Mutating a minibinder against a HEPN domain

The target is a HEPN domain-containing protein, or possibly one domain of it. Its binding site is mostly helical, with a few loop residues, and mixes acidic side chains with tyrosines, small polar groups and hydrophobic patches.

Target sequence: MDEKLKSNLDKWQYKAENDIKTAQQLLESDEPVTDSVCFHAQQAVEKFLKMYLVYEGIEPVKTHIISELLVLCIKKSDDFSSLNDVNYLTEYAVSMRYPDDFYIPIVEEAEQALEDAIKVRDFVLNKINF

The starting minibinder has 89 residues: MDEALERLMRRLRRIVELYDRGETGEEVERLIDEMAEILAEQPREKAHEYIEALYELAVRIRREKGEGFAFLRFIFAALLRAVLRAFGR

This is the structural model for those sequences.
Amino acid sequence: MDEKLKSNLDKWQYKAENDIKTAQQLLESDEPVTDSVCFHAQQAVEKFLKMYLVYEGIEPVKTHIISELLVLCIKKSDDFSSLNDVNYLTEYAVSMRYPDDFYIPIVEEAEQALEDAIKVRDFVLNKINF
Amino acid sequence: MDEALERLMRRLRRIVELYDRGETGEEVERLIDEMAEILAEQPREKAHEYIEALYELAVRIRREKGEGFAFLRFIFAALLRAVLRAFGR
């Protein structure tokens, strides 16, 4: 195993797992912070897709747009097309840039976002047998 | 802001109009193909900027109209298909 590659993958996974853990804790709180749950769900998906690109020897593009990451992942393994439905999470990266795009997701939306982030995590980790 | 971005935004707005009328078939598919062609003509850095602007527009429209999750999924699916057509396949 290339130790430099493994170390890099470990760092990507650590940060992405932190996003999932943060989203879980915020959702389970007495007063859920649903916009933050959705934000961290998007961040987790972005990082796991970038982790897969690193695994394939591709420099991760600097984007928060999930569809741009999915295009690259699908070129390497068309199985990633099963993740197309998570592209909606891009909204939460876009909405966090500007305060006048104020929106508070309902709890069911935040729950769905977290479930989809976990789906992406499990998919990526299974693909790379890490 | 520039001619290519204006062409893309006009088509996205047209897709939104068709969605509002329940006409989500053949004309939407043509608009997606046209958007993919426009994106494919651009240098990748420009295409990235335009894709970001299209997602920002879609989010703003959702918020202004009070649209729900089904709208978001439809429009983002259309944008994903345009991106995949332009650069994936």

Every structure and binding effect described here is computed, not measured. The binder meets the target with its third and fourth helices. From helix 3, Tyr55 lies against target Ile65, Asn87 and Thr90, while Arg62 and Arg63 pair with target Glu91. From helix 4, Phe76 rests on target Tyr88, Thr90 and Glu91. Each variant mutates the best binder so far, called the incumbent, and is compared with it.

Were the binder to carry glutamate 52 to valine, arginine 63 to phenylalanine and phenylalanine 69 to glutamate, how would it fare?

Prediction: Likely far worse than the starting design, which stays. Originally, Glu52 and Arg63 form salt bridges with target Arg97 and Glu91 respectively, and Phe69 touches target Tyr88 and Glu109. The variant cannot be placed reliably on the target. Lost charge pairs and repulsion from Glu109 are plausible causes, but neither is isolated.

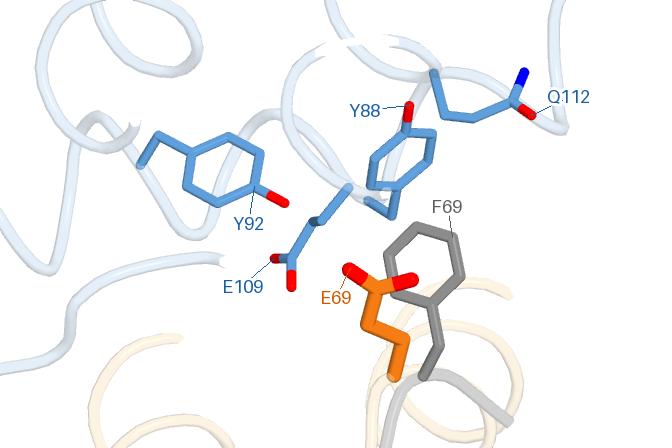
Phenylalanine 69 to glutamate, overlaid on the earlier pose near target Tyr88 and Glu109, with the old side chain gray, the new one orange and target residues blue. Here and below, any dashes link polar atoms that lie close in one sampled model; some don't hold up in repeat predictions, and the text doesn't count them.

Should the combination of tyrosine 55 to phenylalanine, leucine 80 to serine and phenylalanine 87 to leucine be avoided?

Prediction: Not necessarily; it looks neutral, and the incumbent stays. Without its hydroxyl, position 55 loses hydrogen bonds to target Ser67 and Asn87. On helix 4, however, Ser80 bonds to that same asparagine and Leu87 reaches target Val71, so gains may offset losses.

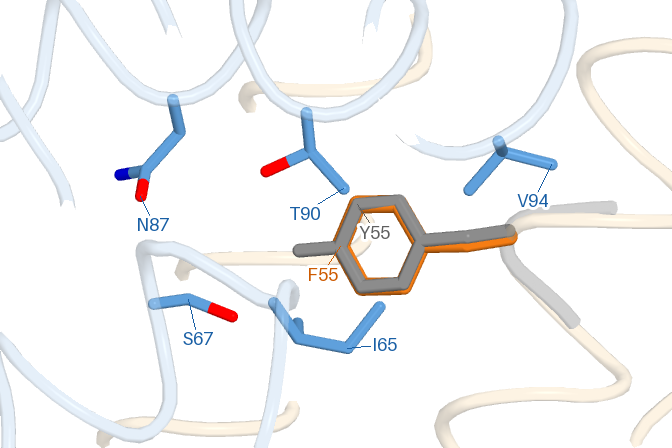
Tyrosine 55 to phenylalanine, with target Ile65, Ser67, Asn87 and Thr90.

What does leucine 80 to glycine do to the strength of the complex?

Prediction: It strengthens the modelled complex greatly, and this variant becomes the incumbent. Leu80 presses against target Ser67, Asn84 and Asn87, whereas glycine hardly reaches them. A greasy side chain probably suits this polar patch poorly, covering groups to which it offers no hydrogen bonds. Contacts also shift elsewhere, with binder Ile51 gaining target Ile65 and binder Phe69 gaining target Gln112.

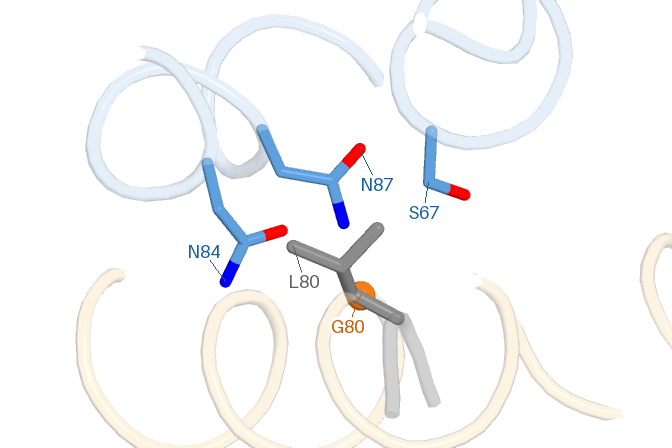
Leucine 80 to glycine, with target Ser67, Asn84 and Asn87.

Is the arginine 62 to tryptophan variant worth synthesizing for tighter binding?

Prediction: No, it probably binds worse. Tryptophan still lies against target Glu91 and Tyr103, but gives up arginine's salt bridges to target Glu91 and Glu109 and its hydrogen bond to Tyr103. Bulk apparently cannot replace positive charge in this acidic region.

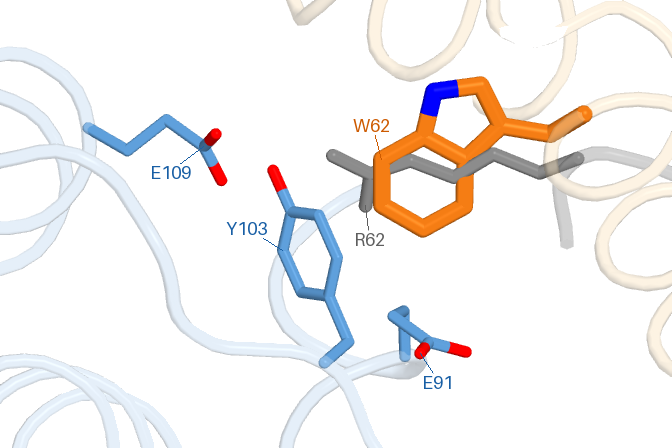
Arginine 62 to tryptophan, with target Glu91, Tyr103 and Glu109.

Does the phenylalanine 69 to leucine variant outperform the incumbent?

Prediction: No, they are expected to perform alike, so Phe69 stays. Both side chains touch target Tyr88, Glu109 and Gln112, which suggests that this position does not need an aromatic ring.

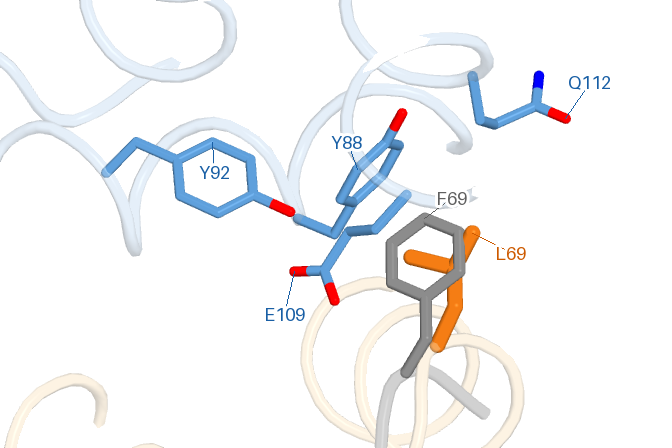
Phenylalanine 69 to leucine, with target Tyr88, Glu109 and Gln112.

Were the binder to carry alanine 77 to serine, how would it compare with the incumbent?

Prediction: Likely worse. Ala77, on helix 4, has a backbone hydrogen bond with target Asn84, a residue that serine only grazes. Binder Arg73 also loses its salt bridge to target Asp116. Serine favors helices less than alanine does and may unsettle this stretch.

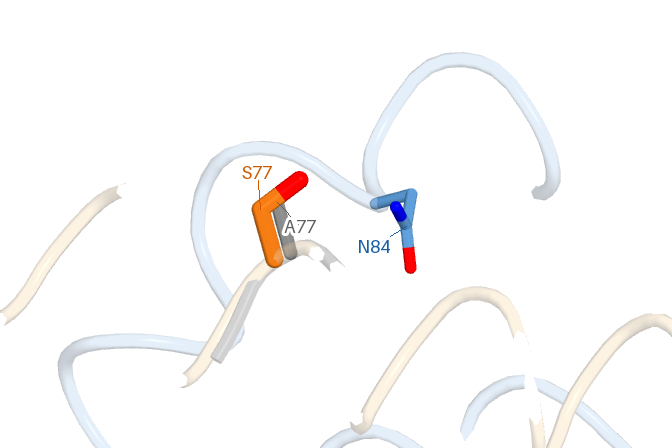
Alanine 77 to serine, with target Asn84.

Should arginine 89 to asparagine be avoided?

Prediction: Not necessarily; computed binding is about the same, though the mutation is not kept. Either residue, in the binder's terminal loop, only brushes target Lys75. The bridge from binder Arg73 to target Asp116 disappears here too, so its loss alone is unlikely to explain the Ser77 result.

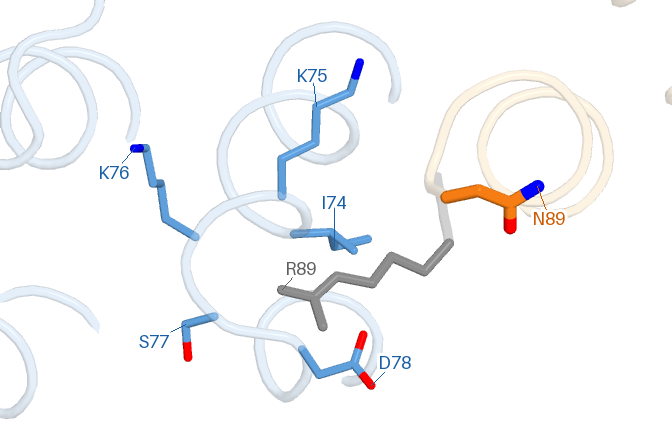
Arginine 89 to asparagine, with target Ile74 through Asp78.

What do arginine 62 to glycine, arginine 63 to glutamine and arginine 89 to glutamine together do to the complex?

Prediction: They weaken it greatly in the model. Gly62 keeps none of arginine's hold on target Glu91, Tyr103 and Glu109, and Gln63 loses a salt bridge to target Asp101. Position 89 remains peripheral. Removing both helix 3 charges is the likeliest cause, although binder Tyr55 also lets go of target Asn87.

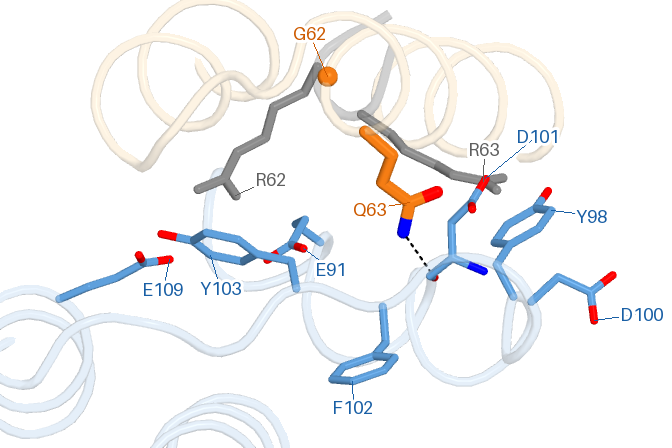
Arginine 63 to glutamine and arginine 62 to glycine, with target Glu91, Asp101, Tyr103 and Glu109.

Is the phenylalanine 76 to leucine variant worth making if the goal is tighter binding?

Prediction: No, it probably binds far worse. The ring spans target Asn87, Tyr88, Thr90 and Glu91, while leucine reaches only Tyr88 and Glu91. Hydrogen bonds from binder positions 55 and 76 to target Asn87 vanish, as does the one between binder Ala77 and target Asn84. The broad ring seems to help seat both helices.

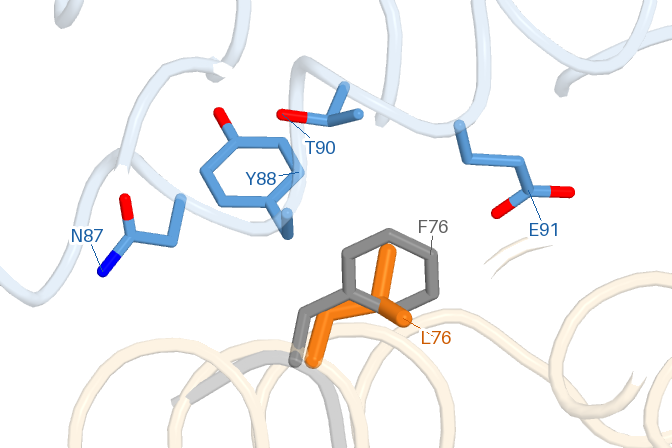
Phenylalanine 76 to leucine, with target Asn87, Tyr88, Thr90 and Glu91.

Does a variant with phenylalanine 69 to arginine, arginine 73 to phenylalanine and glycine 80 to histidine outperform the incumbent?

Prediction: No, they likely perform alike, and the incumbent stays. Arg69 gains a salt bridge to target Glu109, while Phe73 keeps contact with target Tyr88 but loses the bridge to target Asp116. His80 forms hydrogen bonds with target Ser67 and Asn84, hinting that this patch can accept a larger residue if it is polar.

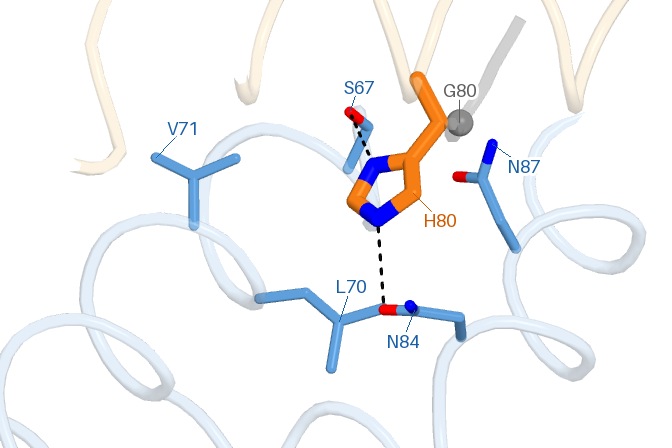
Glycine 80 to histidine, with target Ser67, Leu70 and Asn84.

Were the binder to carry leucine 72 to arginine, how would it fare?

Prediction: Likely far worse than the incumbent. Leu72, on helix 4, rests against target Tyr88 and Glu91. Arginine instead bridges to target Glu91 and Glu109 and bonds to target Tyr103. These are already the partners of binder Arg62, which loses its own bond to Tyr103, so the arginines may compete. Binder Tyr55 also parts from target Asn87.

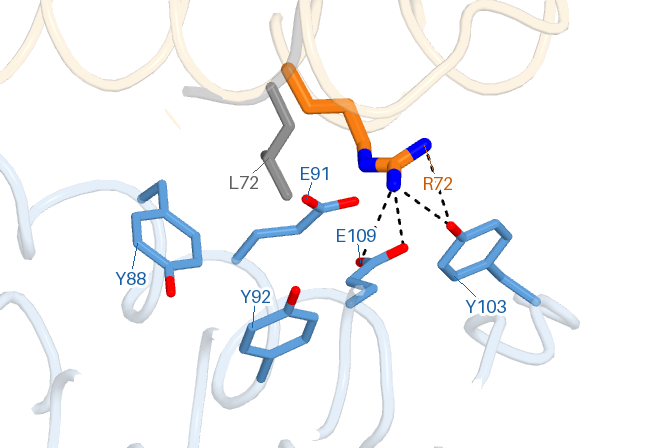
Leucine 72 to arginine, with target Glu91, Tyr103 and Glu109.

Should leucine 72 to glutamine be avoided?

Prediction: No, it boosts computed binding and joins Gly80 in the incumbent. Glutamine keeps the contact with target Tyr88 and adds hydrogen bonds to target Glu91 and Tyr92, although binder Phe76 loses some packing. A neutral polar group may satisfy these partners without crowding another positive charge beside binder Arg62.

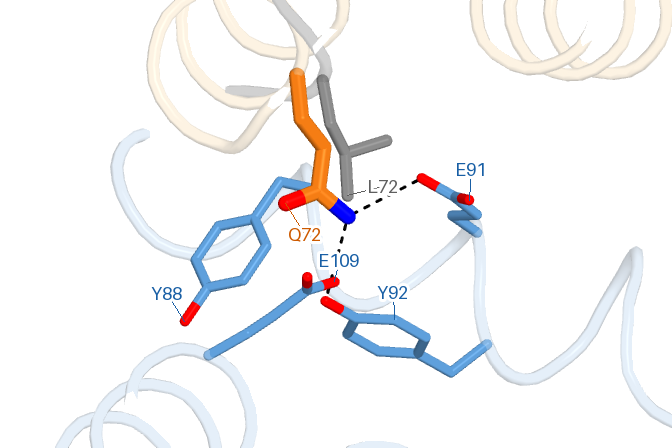
Leucine 72 to glutamine, with target Tyr88, Glu91 and Tyr92.

What does glycine 88 to leucine do to the strength of the complex?

Prediction: Nothing notable is expected, so the incumbent stands. In the terminal loop, leucine settles onto target Val71, Ile74 and Lys75, a surface glycine scarcely reaches. Binder Arg44 meanwhile loses a salt bridge to target Glu68, which may cancel any benefit.

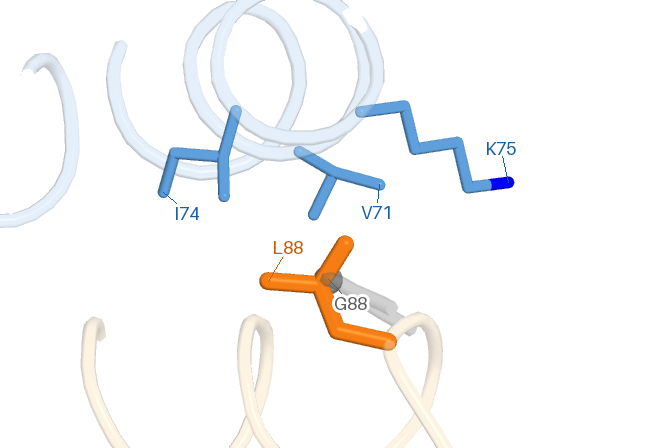
Glycine 88 to leucine, with target Val71, Ile74 and Lys75.

Is the arginine 73 to lysine variant worth synthesizing for tighter binding?

Prediction: Probably not; binding looks unchanged, and Arg73 stays. Lysine gives up the salt bridge to target Asp116 and most of the contact with target Tyr88, while binder Phe87 gains a backbone hydrogen bond with target Lys75. Again the Asp116 bridge appears dispensable.

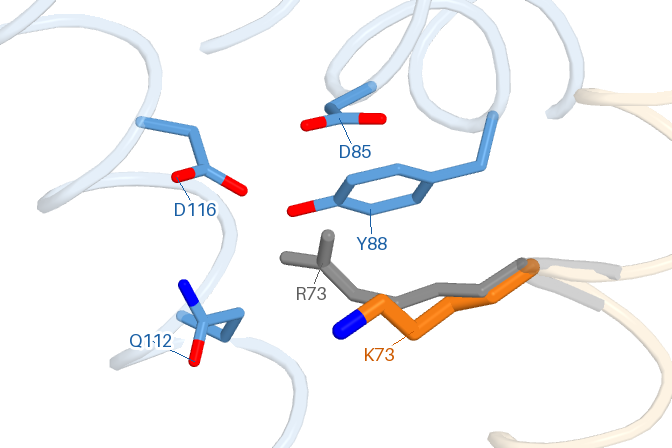
Arginine 73 to lysine, with target Tyr88 and Asp116.

Does a variant with valine 59 to leucine, arginine 62 to leucine and arginine 89 to methionine outperform the incumbent?

Prediction: No, it is expected to underperform by a wide margin. On helix 3, Leu59 adds contact with target Ser95, but Leu62 loses the bonds to target Glu91, Tyr103 and Glu109. Met89 makes no lasting contact. The other replacements of Arg62 point to that position as the main cause, though its share is not isolated here.

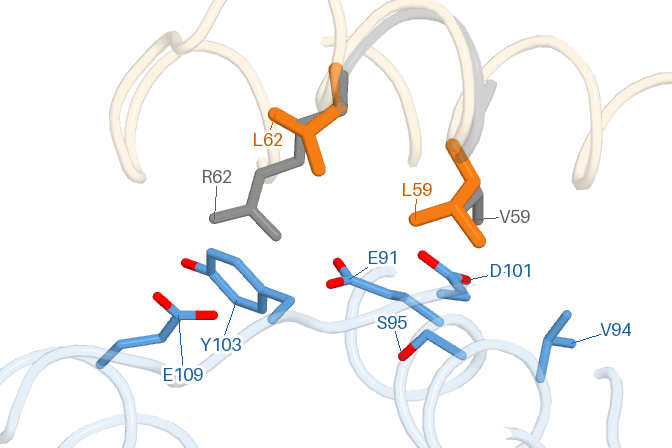
Valine 59 to leucine and arginine 62 to leucine, with target Glu91, Ser95, Tyr103 and Glu109.

Were the binder to carry isoleucine 51 to arginine, arginine 63 to tyrosine and alanine 77 to histidine, how would it fare?

Prediction: Likely far worse than the incumbent. Arg51, on helix 3, trades hydrophobic contact with target Ile65 for a salt bridge to target Glu68. Tyr63 makes a hydrogen bond to target Glu91 where arginine bridges to both Glu91 and Asp101. His77 still bonds to target Asn84 but adds bulk, and binder Tyr55 loses target Asn87. Any of these changes could contribute.

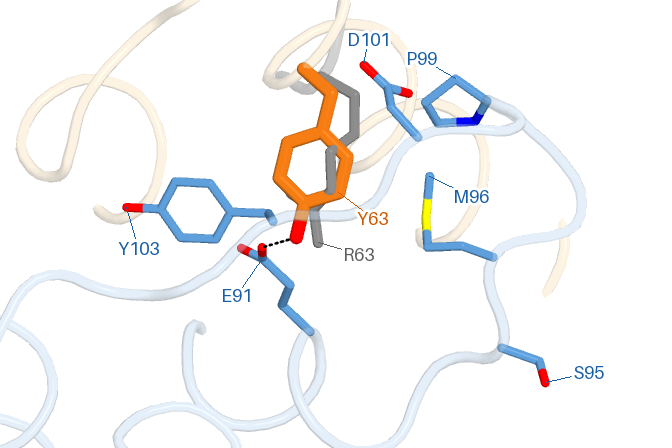
Arginine 63 to tyrosine, with target Glu91, Ser95, Asp101 and Tyr103.

Should the combination of glutamate 56 to tryptophan, phenylalanine 69 to methionine and glycine 88 to leucine be avoided?

Prediction: No, it boosts modelled binding, and all three enter the incumbent. On helix 3, Glu56 only skims target Val94, whereas tryptophan covers target Val94, Tyr98 and Asp101. Met69 exchanges target Tyr88 for Glu108, and Leu88 again lies on target Val71, Ile74 and Lys75. Because Leu88 alone is neutral, the surface buried by tryptophan is an attractive explanation, but Met69 or a joint effect remains possible.

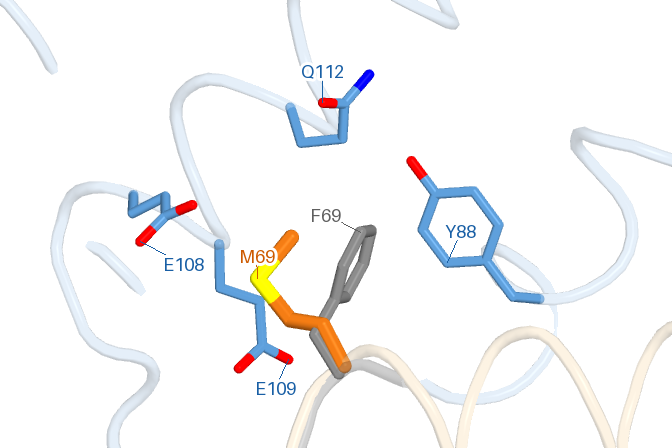
Phenylalanine 69 to methionine, with target Tyr88, Glu108, Glu109 and Gln112.

What does isoleucine 51 to leucine do to the strength of the complex?

Prediction: Likely nothing notable, and Ile51 stays. Leucine keeps contact with target Glu68, but both it and binder Glu52 lose touch with target Ile65. That packing seems to matter little by itself.

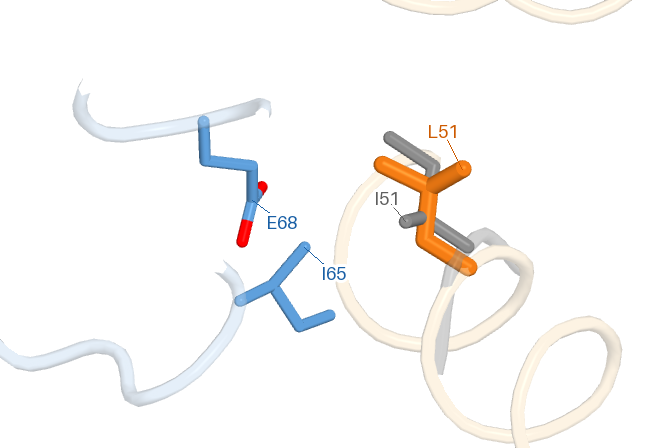
Isoleucine 51 to leucine, with target Ile65 and Glu68.

The best design overall carries Trp56, Met69, Gln72, Gly80 and Leu88. It is predicted to bind far better than the starting design, and its interface is modelled with confidence.

Final sequence: MDEALERLMRRLRRIVELYDRGETGEEVERLIDEMAEILAEQPREKAHEYIEALYWLAVRIRREKGEGMAFQRFIFAALGRAVLRAFLR

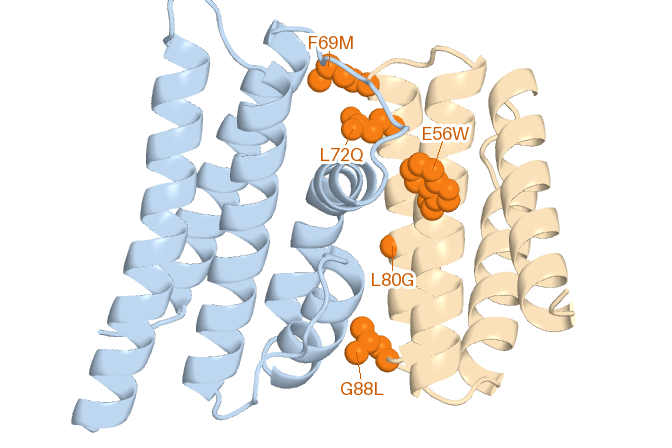
The whole final complex, with the target pale blue, the binder pale orange and side chains that differ from the start as orange spheres.

The predictions favor a binder that meets target Glu91, Asp101 and Glu109 with arginines at positions 62 and 63. The case is firmest for Arg62, since Arg63 changes only alongside other residues. Nearby, position 72 does best with glutamine, a neutral hydrogen-bonding partner. Position 76 prefers phenylalanine against target Tyr88 and Glu91, and position 77 prefers alanine beside target Asn84. At position 80, glycine is strongly favored over leucine, while histidine is tolerated in combination.

Large hydrophobic residues at binder positions 56, 69 and 88 are favored as the set of tryptophan, methionine and leucine. Positions 69, 73 and 89 allow some variety, and position 51 accepts leucine. The bond from binder Tyr55 to target Asn87 disappears in several much poorer variants but also in a neutral one, so it may signal good seating without being essential.

The predictions argue against stripping charge from binder positions 62 and 63, adding a rival arginine at 72, shrinking Phe76 to leucine, or pressing a leucine onto target Ser67, Asn84 and Asn87. On this surface, a new contact appears most useful when it leaves the important existing ones intact.